The target is chloramphenicol acetyltransferase from Clostridia.

Target sequence: MFKCQGKNINIFDRAKIVYPENIELGSNVIIDDFVLIVAKKRIVIGNNVHIASFTSITGNEEFIAEDFSAISSGCRIFTSTDDYSGAYLSNPTVPDKYKNVFSAPVVIKKYSLVGANSVILPGSIIEEGVSIGANSLVKGLTEPYCLYVGNPIKKIRHKDEKQFKRLEKDYLSRLQGKK

Starting minibinder sequence: SMRKLTEEEIEIIKEALKRIKERSDYPEEIEFAIDALEAGRVDRHTLKVILAMLKYHGGNDEIVQEAIEIIKEELES

Predicted starting complex, target first:
């Protein structure tokens, strides 16, 4: 059972969710077939979030996907990674004392879009209104309302935030008014 | 809500980040964190990420340990 949940939640039959008791869900959430979520720590999925097929979310730290964010198909979201220096043993079959795992939260803030087949590494903060192009490597912090592409990501441009905010205001007022 | 970090606290955290940059395979992520501090774009999520970086790379560095304690106190408030 999820820790808590809202309404209108569509989790398709072939999605695999491990430790659902650590997951908070909002309303109007779609989790497609073949999504893997392993919630070893707190996971928060807000309202109006879509997680598309074949995306995986794993690791030992928090993951947060805020309202109106979308994660396209085939993304790999990691809140933990092994040390690749060659100085340590690796992988989950080996006790922690022989490893040097980096763990940090991943946050996808509201109105963000993550393009298909992107890799999101521990400690990534995808700020409000950010778009990440397909097949990108995300590590670290971003600037709000920007487009990023590439491996590793580079900022390409600022978005037209004024038009976005106008549409946001219109949509939210319709939800409140219900006319 | 966070209390406001003082200018001195921010400078200690920035110095700690500079010291760990040499140990990171991705020094650009350290630079992004320093830039976020300078721009005032630091919320609880950013502090948790900075804390993770400092713990991971910092070893026994005295300035890094001081920065860790500052961030821990802020996150507890």
């Amino acid at each position: 059972m999820f820790k808590c949940q809202g309404k209108n939640i569509n989790i398709f039959d072939r999605a695999k969710i491990v430790y659902p008791e650590n997951i908070e869900l909002g309303s109007n959430v779609i989790i497609d077939d073949f999504v893997l979520i392993v919630a070893k720590k707190r996971i928060v999925i807000g309202n109006n979030v879509h997680i598309a097929s074949f995306t995986s979310i794993t690791g030992n730290e928090e993951f947060i996907a805020e309202d109106f964010s979308a994660i396209s198909s085939g993304c790999r979201i990691f809140t933990s990674t092994d040390d690749y220096s060659g100085a340590y043993l690796s992988n989950p079959t080996v006790p922690d004392k022989y490893k040097n795992v980096f763990s940090a939260p991943v946050v996808i803030k509201k109105y963000s879009l993550v393009g298909a087949n992107s890799v999101i590494l521990p400690g990534s903060i995808i700020e409000e209104g950010v778009s990440i192009g397909a097949n990108s490597l995300v590590k670290g912090l971003t600037e709000p309302y920007c487009l990023y592409v590439g491996n590793p990501i580079k900022k390409i441009r600022h978005k037209d935030e004024k038009q976005f905010k106008r549409l946001e205001k219109d949509y939210l007022s319709r939800l409140q008014g219900k006319k | 809500s966070m209390r406001k970090l003082t200018e001195e606290e921010i400078e200690i955290i920035k110095e700690a980040l500079k010291r760990i940059k040499e140990r990171s395979d991705y020094p650009e992520e350290i630079e992004f964190a320093i830039d976020a501090l300078e721009a005032g774009r630091v919320d609880r999520h950013t502090l948790k990420v900075i804390l993770a970086m400092l713990k991971y790379h910092g070893g026994n560095d005295e300035i890094v340990q001081e920065a860790i304690e500052i961030i821990k106190e802020e996150l507890e408030s």

All structures and outcomes here are computed predictions, and none is a laboratory measurement.

## Trial 1: positions 29 and 52

The predicted effect of the binder substitutions p.Glu29Thr/p.Ala52Glu is neutral, with binding comparable to that of the starting design. In binder helix 2, Thr29 gives up the glutamate's salt bridge to target Lys139 and rests against target Gly140. In helix 3, Ala52 lies against target Phe102 and Ala104, whereas Glu52 keeps only the Ala104 contact and brings its negative charge near target Glu61.

Binder Asp25 also approaches a like charge, target Asp83. New packing of binder Phe32 on target Leu141 and binder Met53 on target Phe102 may offset these costs. The starting design remains the parent sequence, the best so far and the basis for the next trial.

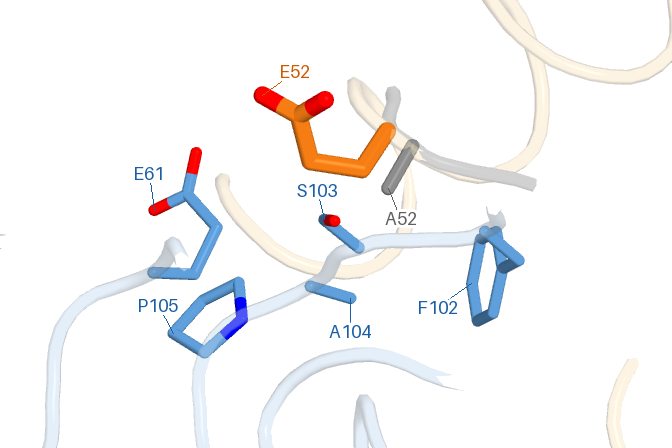
Close-up of p.Ala52Glu, with the old side chain in gray, the new one in orange and target residues, including Glu61, Phe102 and Ala104, in blue. Only one of the repeated predictions is pictured each time, with dashes for its possible hydrogen bonds; the text follows the consensus of the predictions, so the two can differ.

## Trial 2: positions 29 and 52

After p.Glu29Ile/p.Ala52Phe, the binder is expected to bind more loosely. Isoleucine cannot keep the salt bridge to target Lys139, and phenylalanine may be too bulky beside target Phe102 and Ala104. The variant cannot be placed reliably on the target, so both explanations are inferences.

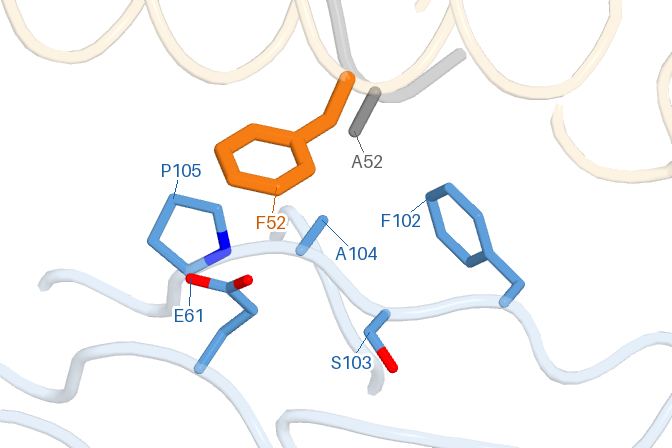
The p.Ala52Phe substitution beside target Glu61, Phe102, Ala104 and Pro105.

## Trial 3: positions 29 and 56

The p.Glu29Asp/p.Tyr56Ile variant is predicted to bind worse than the parent sequence. Binder Tyr56, in helix 3, hydrogen-bonds to target Asp83 and Asn100, including the latter's backbone, and lies against target Asn100, Val101 and Phe102. Isoleucine has neither its hydroxyl nor its flat ring. Binder Asp29 keeps the negative charge but has less reach toward target Lys139. With no dependable model of the complex, either substitution could be responsible.

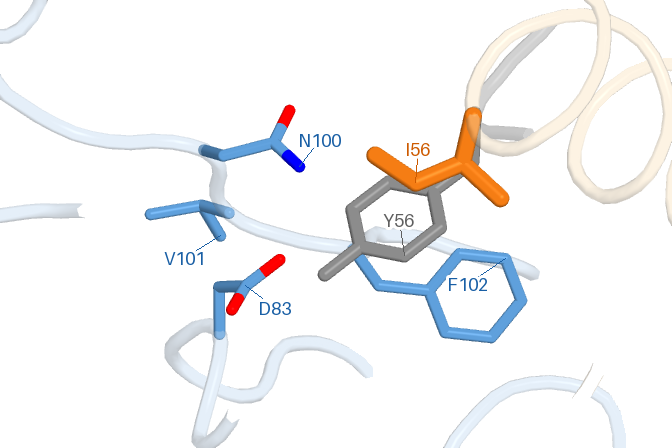
The p.Tyr56Ile substitution with target Asp83, Asn100, Val101 and Phe102.

## Trial 4: positions 36 and 49

With p.Ala36Leu/p.Val49Asp in place, the prediction is for far worse binding. Binder Val49 sits against a nonpolar patch of target Pro105, Gly123 and Ile125, where burying a charged aspartate would probably be costly. Binder Ala36 only grazes target Leu141, and leucine may crowd it. The variant's placement is too uncertain to confirm either idea.

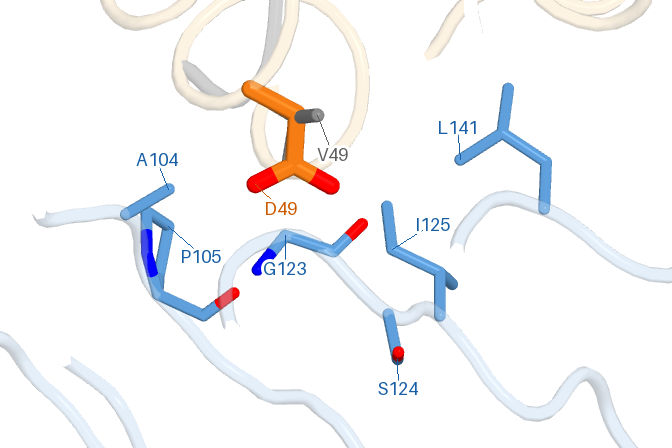
The p.Val49Asp substitution, overlaid on the parent sequence's pose, near target Pro105, Gly123, Ile125 and Leu141.

## Trial 5: positions 10 and 57

With p.Ile10Val/p.His57Glu, computed binding comes out about equal to that of the parent sequence. Neither binder position 10, in helix 1, nor position 57, in helix 3, touches the target consistently before or after. That probably explains why a smaller side chain and a new charge are tolerated. The parent sequence stays the same.

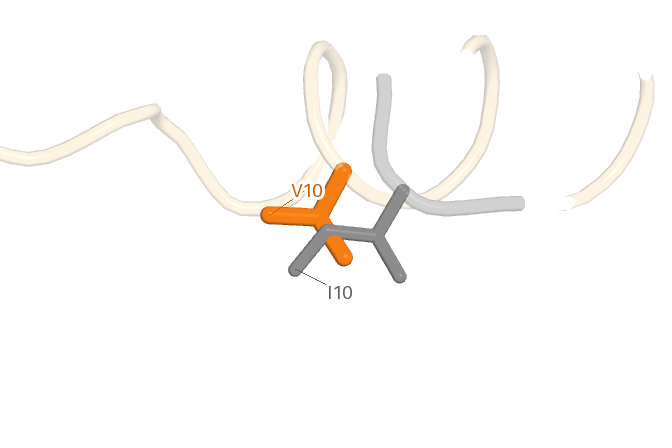
The p.Ile10Val substitution, with no target residue near enough to be drawn.

## Trial 6: positions 45 and 48

Against the parent sequence, p.His45Leu/p.Lys48Trp is predicted to make a poorer binder. Binder Leu45 touches target Val107, as the histidine does. Binder Trp48 trades the lysine's salt bridge with target Glu62 for packing against target Glu61 and Pro105, and a large neutral ring may suit this acidic edge less well.

Although binder Phe32 gains contact with target Gly140, binder Ala52 leaves target Ala104. Binder Tyr56 also loses target Val101 and its hydrogen bond to the target Asn100 backbone, suggesting that helix 3 is less well seated.

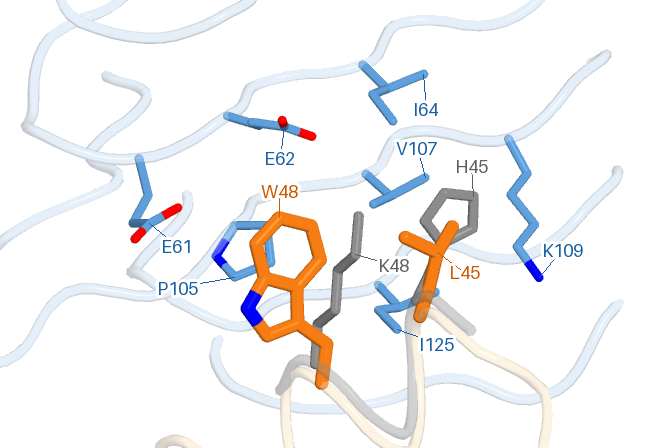
The p.His45Leu/p.Lys48Trp substitutions with target Glu61, Glu62, Pro105 and Val107.

## Trial 7: positions 48 and 56

The modelled effect of p.Lys48Tyr/p.Tyr56Leu is greatly reduced binding. No reliable bound arrangement emerges, but chemistry suggests why. Binder Tyr48 lacks the positive charge that pairs with target Glu62, and the side chain of binder Leu56 cannot hydrogen-bond to target Asp83 or Asn100.

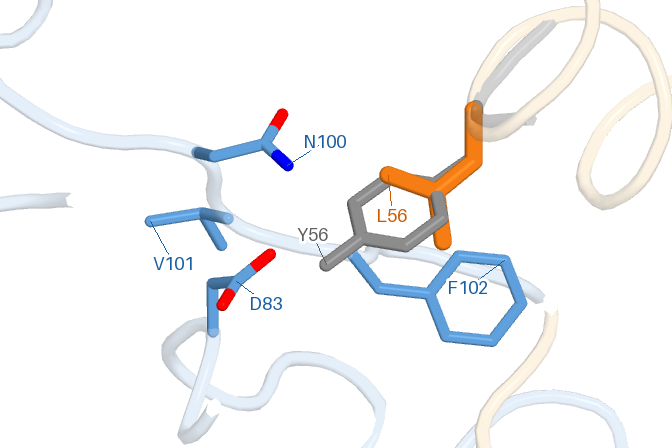
The p.Tyr56Leu substitution, overlaid on the parent sequence's pose, beside target Asp83, Asn100 and Phe102.

## Trial 8: positions 49 and 56

After p.Val49Asp/p.Tyr56Ser, the binder is expected to bind far more loosely, and its position on the target is uncertain. Binder Asp49 again presents a charge to a nonpolar patch. Binder Ser56 keeps a hydroxyl but is probably too short to reach target Asp83 and Asn100, and it has no ring to lay against target Phe102.

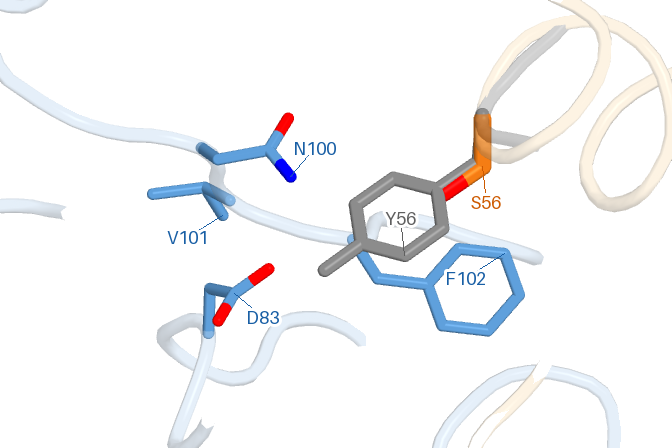
The p.Tyr56Ser substitution, overlaid on the parent sequence's pose, with target Asp83, Asn100 and Phe102.

## Trial 9: positions 32 and 52

The p.Phe32Arg/p.Ala52Leu variant is predicted to bind far better than the parent sequence. Binder Phe32, in helix 2, only brushes target Lys139 and Leu141. Arg32 hydrogen-bonds to the backbone of both and packs against Leu141. Arginine suits an exposed loop because its tip can donate hydrogen bonds to carbonyls while its stem covers nonpolar surface. Binder Leu52 keeps the alanine's partners, target Phe102 and Ala104, and may fill the space more fully.

Binder Tyr26, Glu29 and Arg41 gain contacts with target Pro152, Gly140 and Glu143, respectively. Binder Lys48 now pairs with target Glu61 instead of Glu62, and binder Tyr56 loses target Val101. The credit cannot be divided between the substitutions, and both carry forward in the new parent sequence.

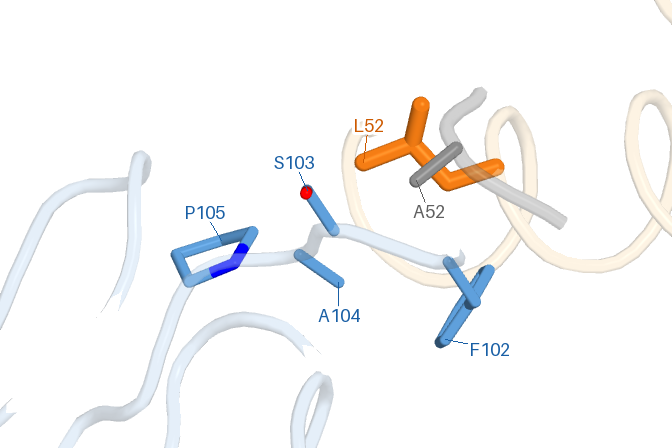
The p.Ala52Leu substitution with target Phe102, Ser103, Ala104 and Pro105.

## Trial 10: positions 48 and 49

With p.Lys48Ile/p.Val49Gln in place, predicted binding is far worse. Binder Ile48 still touches target Pro105 but forfeits the salt bridge to target Glu61. Binder Val49 lies against target Pro105, Gly123, Ile125 and Leu141, whereas Gln49 retains only Gly123 and Leu141. Binder Arg41 also leaves target Glu143. Together with the aspartate variants, this suggests that position 49 needs a nonpolar side chain, though none of these trials changes it alone.

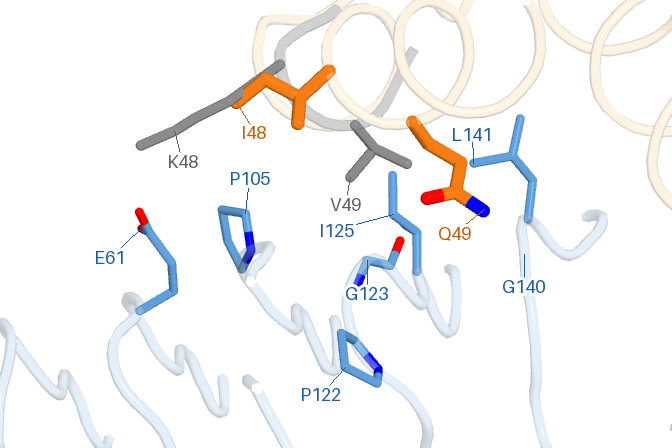
The p.Lys48Ile/p.Val49Gln substitutions with target Glu61, Pro105, Gly123, Ile125 and Leu141.

## Trial 11: positions 33 and 56

With p.Ala33Asp/p.Tyr56Lys, computed binding comes out far weaker than for the parent sequence. Binder Ala33 scarcely reaches target Leu141, while Asp33 presses a charged side chain against this nonpolar residue. Binder Lys56 stays against target Phe102 but loses the hydrogen bonds to target Asp83 and Asn100. No salt bridge to Asp83 replaces them, so an opposite charge does not guarantee a pairing. Binder Tyr26 also loses target Pro152.

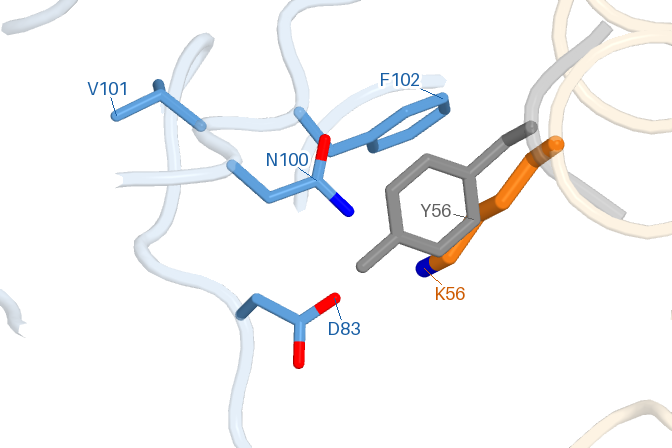
The p.Tyr56Lys substitution near target Asp83, Asn100 and Phe102.

## Trial 12: positions 25 and 45

Against the parent sequence, p.Asp25Gln/p.His45Met is predicted to make a better binder. Binder His45 hydrogen-bonds to target Glu62 and touches target Ile64, Pro105 and Val107. Met45 gives up Glu62 and Ile64 but adds target Ile125, and its flexible chain may fit this nonpolar surface better.

In a binder loop, Asp25 has no lasting contact, while Gln25 just reaches target Tyr84. Its neighbor Tyr26 exchanges target Pro152 for Leu121 and Leu137, and binder Thr46 gains target Leu141. This hydrophobic packing may explain the improvement, though neither substitution is isolated. Both join the parent sequence.

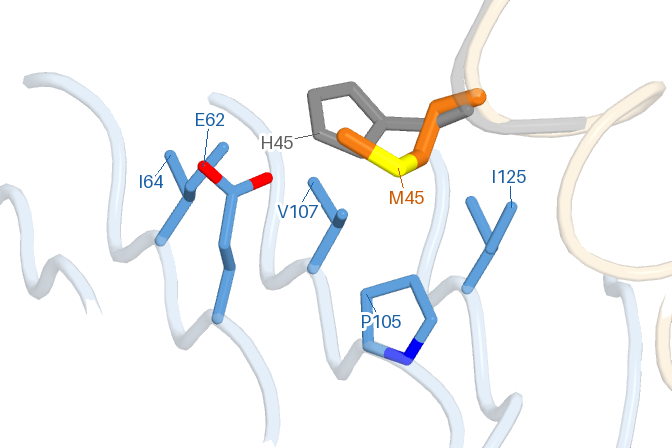
The p.His45Met substitution with target Glu62, Ile64, Pro105, Val107 and Ile125.

## Trial 13: positions 36 and 56

The predicted effect of p.Ala36Val/p.Tyr56His is reduced binding. Binder His56 keeps a ring against target Asn100 and Phe102 but makes none of the tyrosine's hydrogen bonds, probably because it is shorter. Binder Val36 makes fuller contact with target Leu141 than alanine does, but binder Thr46 loses that same partner.

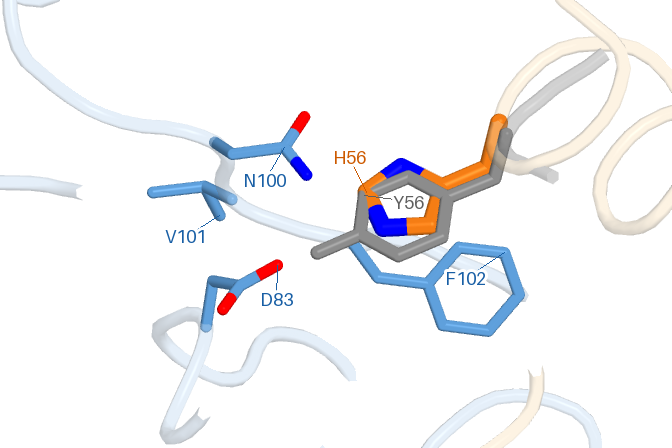
The p.Tyr56His substitution beside target Asp83, Asn100 and Phe102.

## Trial 14: positions 29 and 46

After p.Glu29Trp/p.Thr46Phe, the binder is expected to bind much more loosely. Binder Trp29 hydrogen-bonds to the target Gly123 backbone and lies against target Gly140 and Leu141, but the salt bridge to target Lys139 is gone. Binder Phe46 keeps target Leu141 and adds Ile125.

Binder Met45 and Lys48 also gain contacts, including with target Glu62. However, binder Tyr26 loses target Leu121 and Leu137, and binder Arg32 loses target Ile153. The large rings may displace interactions worth more than those they create.

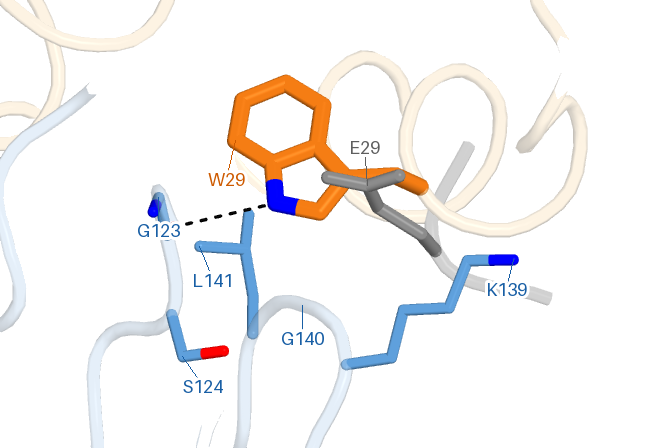
The p.Glu29Trp substitution with target Gly123, Lys139, Gly140 and Leu141.

## Trial 15: positions 28 and 53

The p.Glu28Asp/p.Met53Tyr variant is predicted to bind worse than the parent sequence. Either acid at binder position 28 only skims target Lys154. Binder Tyr53 settles against target Phe102, which methionine hardly reaches, and binder Lys48 gains a salt bridge to target Glu62.

Yet binder Glu29, Arg32 and Thr46 lose target Gly140, Ile153 and Leu141, respectively, and binder Asp43 nears the like charge of target Glu127. The larger ring may shift the binder on the target. Neither substitution is kept.

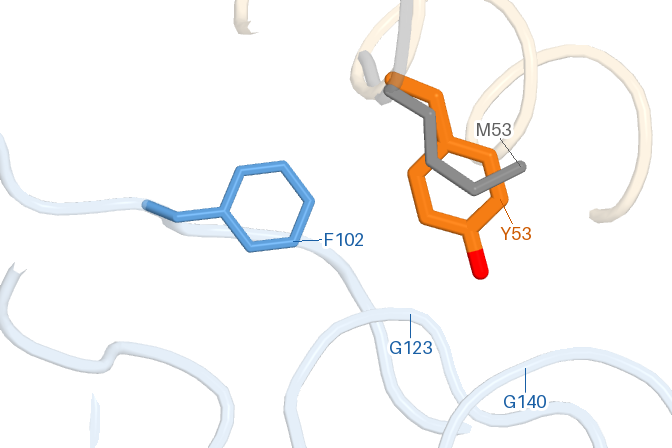
The p.Met53Tyr substitution with target Phe102, Gly123 and Gly140.

## What the predictions favor

The best design carries p.Asp25Gln/p.Phe32Arg/p.His45Met/p.Ala52Leu. It is predicted to bind far better than the starting design, and its interface is modelled with confidence.

Final sequence: SMRKLTEEEIEIIKEALKRIKERSQYPEEIERAIDALEAGRVDRMTLKVILLMLKYHGGNDEIVQEAIEIIKEELES

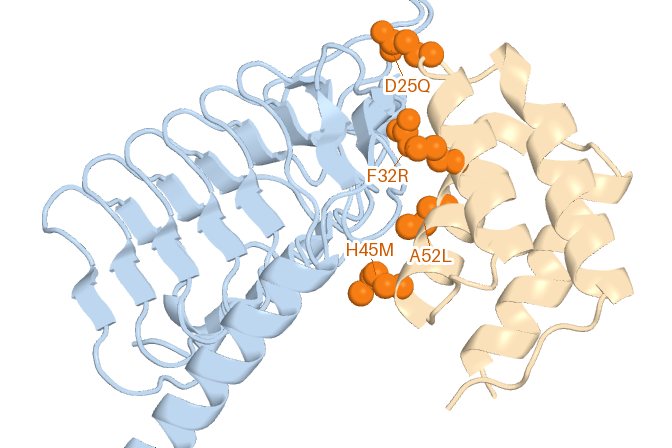
The whole final complex, with the target in pale blue, the binder in pale orange and the side chains that differ from the start as orange spheres.

Along binder helix 3, the predictions favor medium-sized nonpolar side chains: Met45, Val49 and Leu52 cover target Phe102, Ala104, Pro105, Val107, Gly123 and Ile125. At binder position 56 they favor tyrosine, which combines ring packing with hydrogen bonds to target Asp83 and Asn100. Every variant replacing it is predicted to bind worse, though each carries another substitution too.

Around target Lys139 to Leu141, the favored binder has an acid, Glu29, to pair with the lysine and a long hydrogen-bond donor, Arg32, to meet the backbone. The ring of binder Tyr26 covers target Leu121 and Leu137. Binder Asp43 and Lys48 supply complementary charges for target Lys109 and Glu61, respectively.

Because the substitutions come in pairs, what to avoid is also an inference. The predictions disfavor polar or charged side chains at binder position 49, an acid at 33, loss of the positive charge at 48, and new aromatic bulk at 29, 46, 52 or 53. An added contact is best judged alongside whatever it displaces elsewhere in the interface.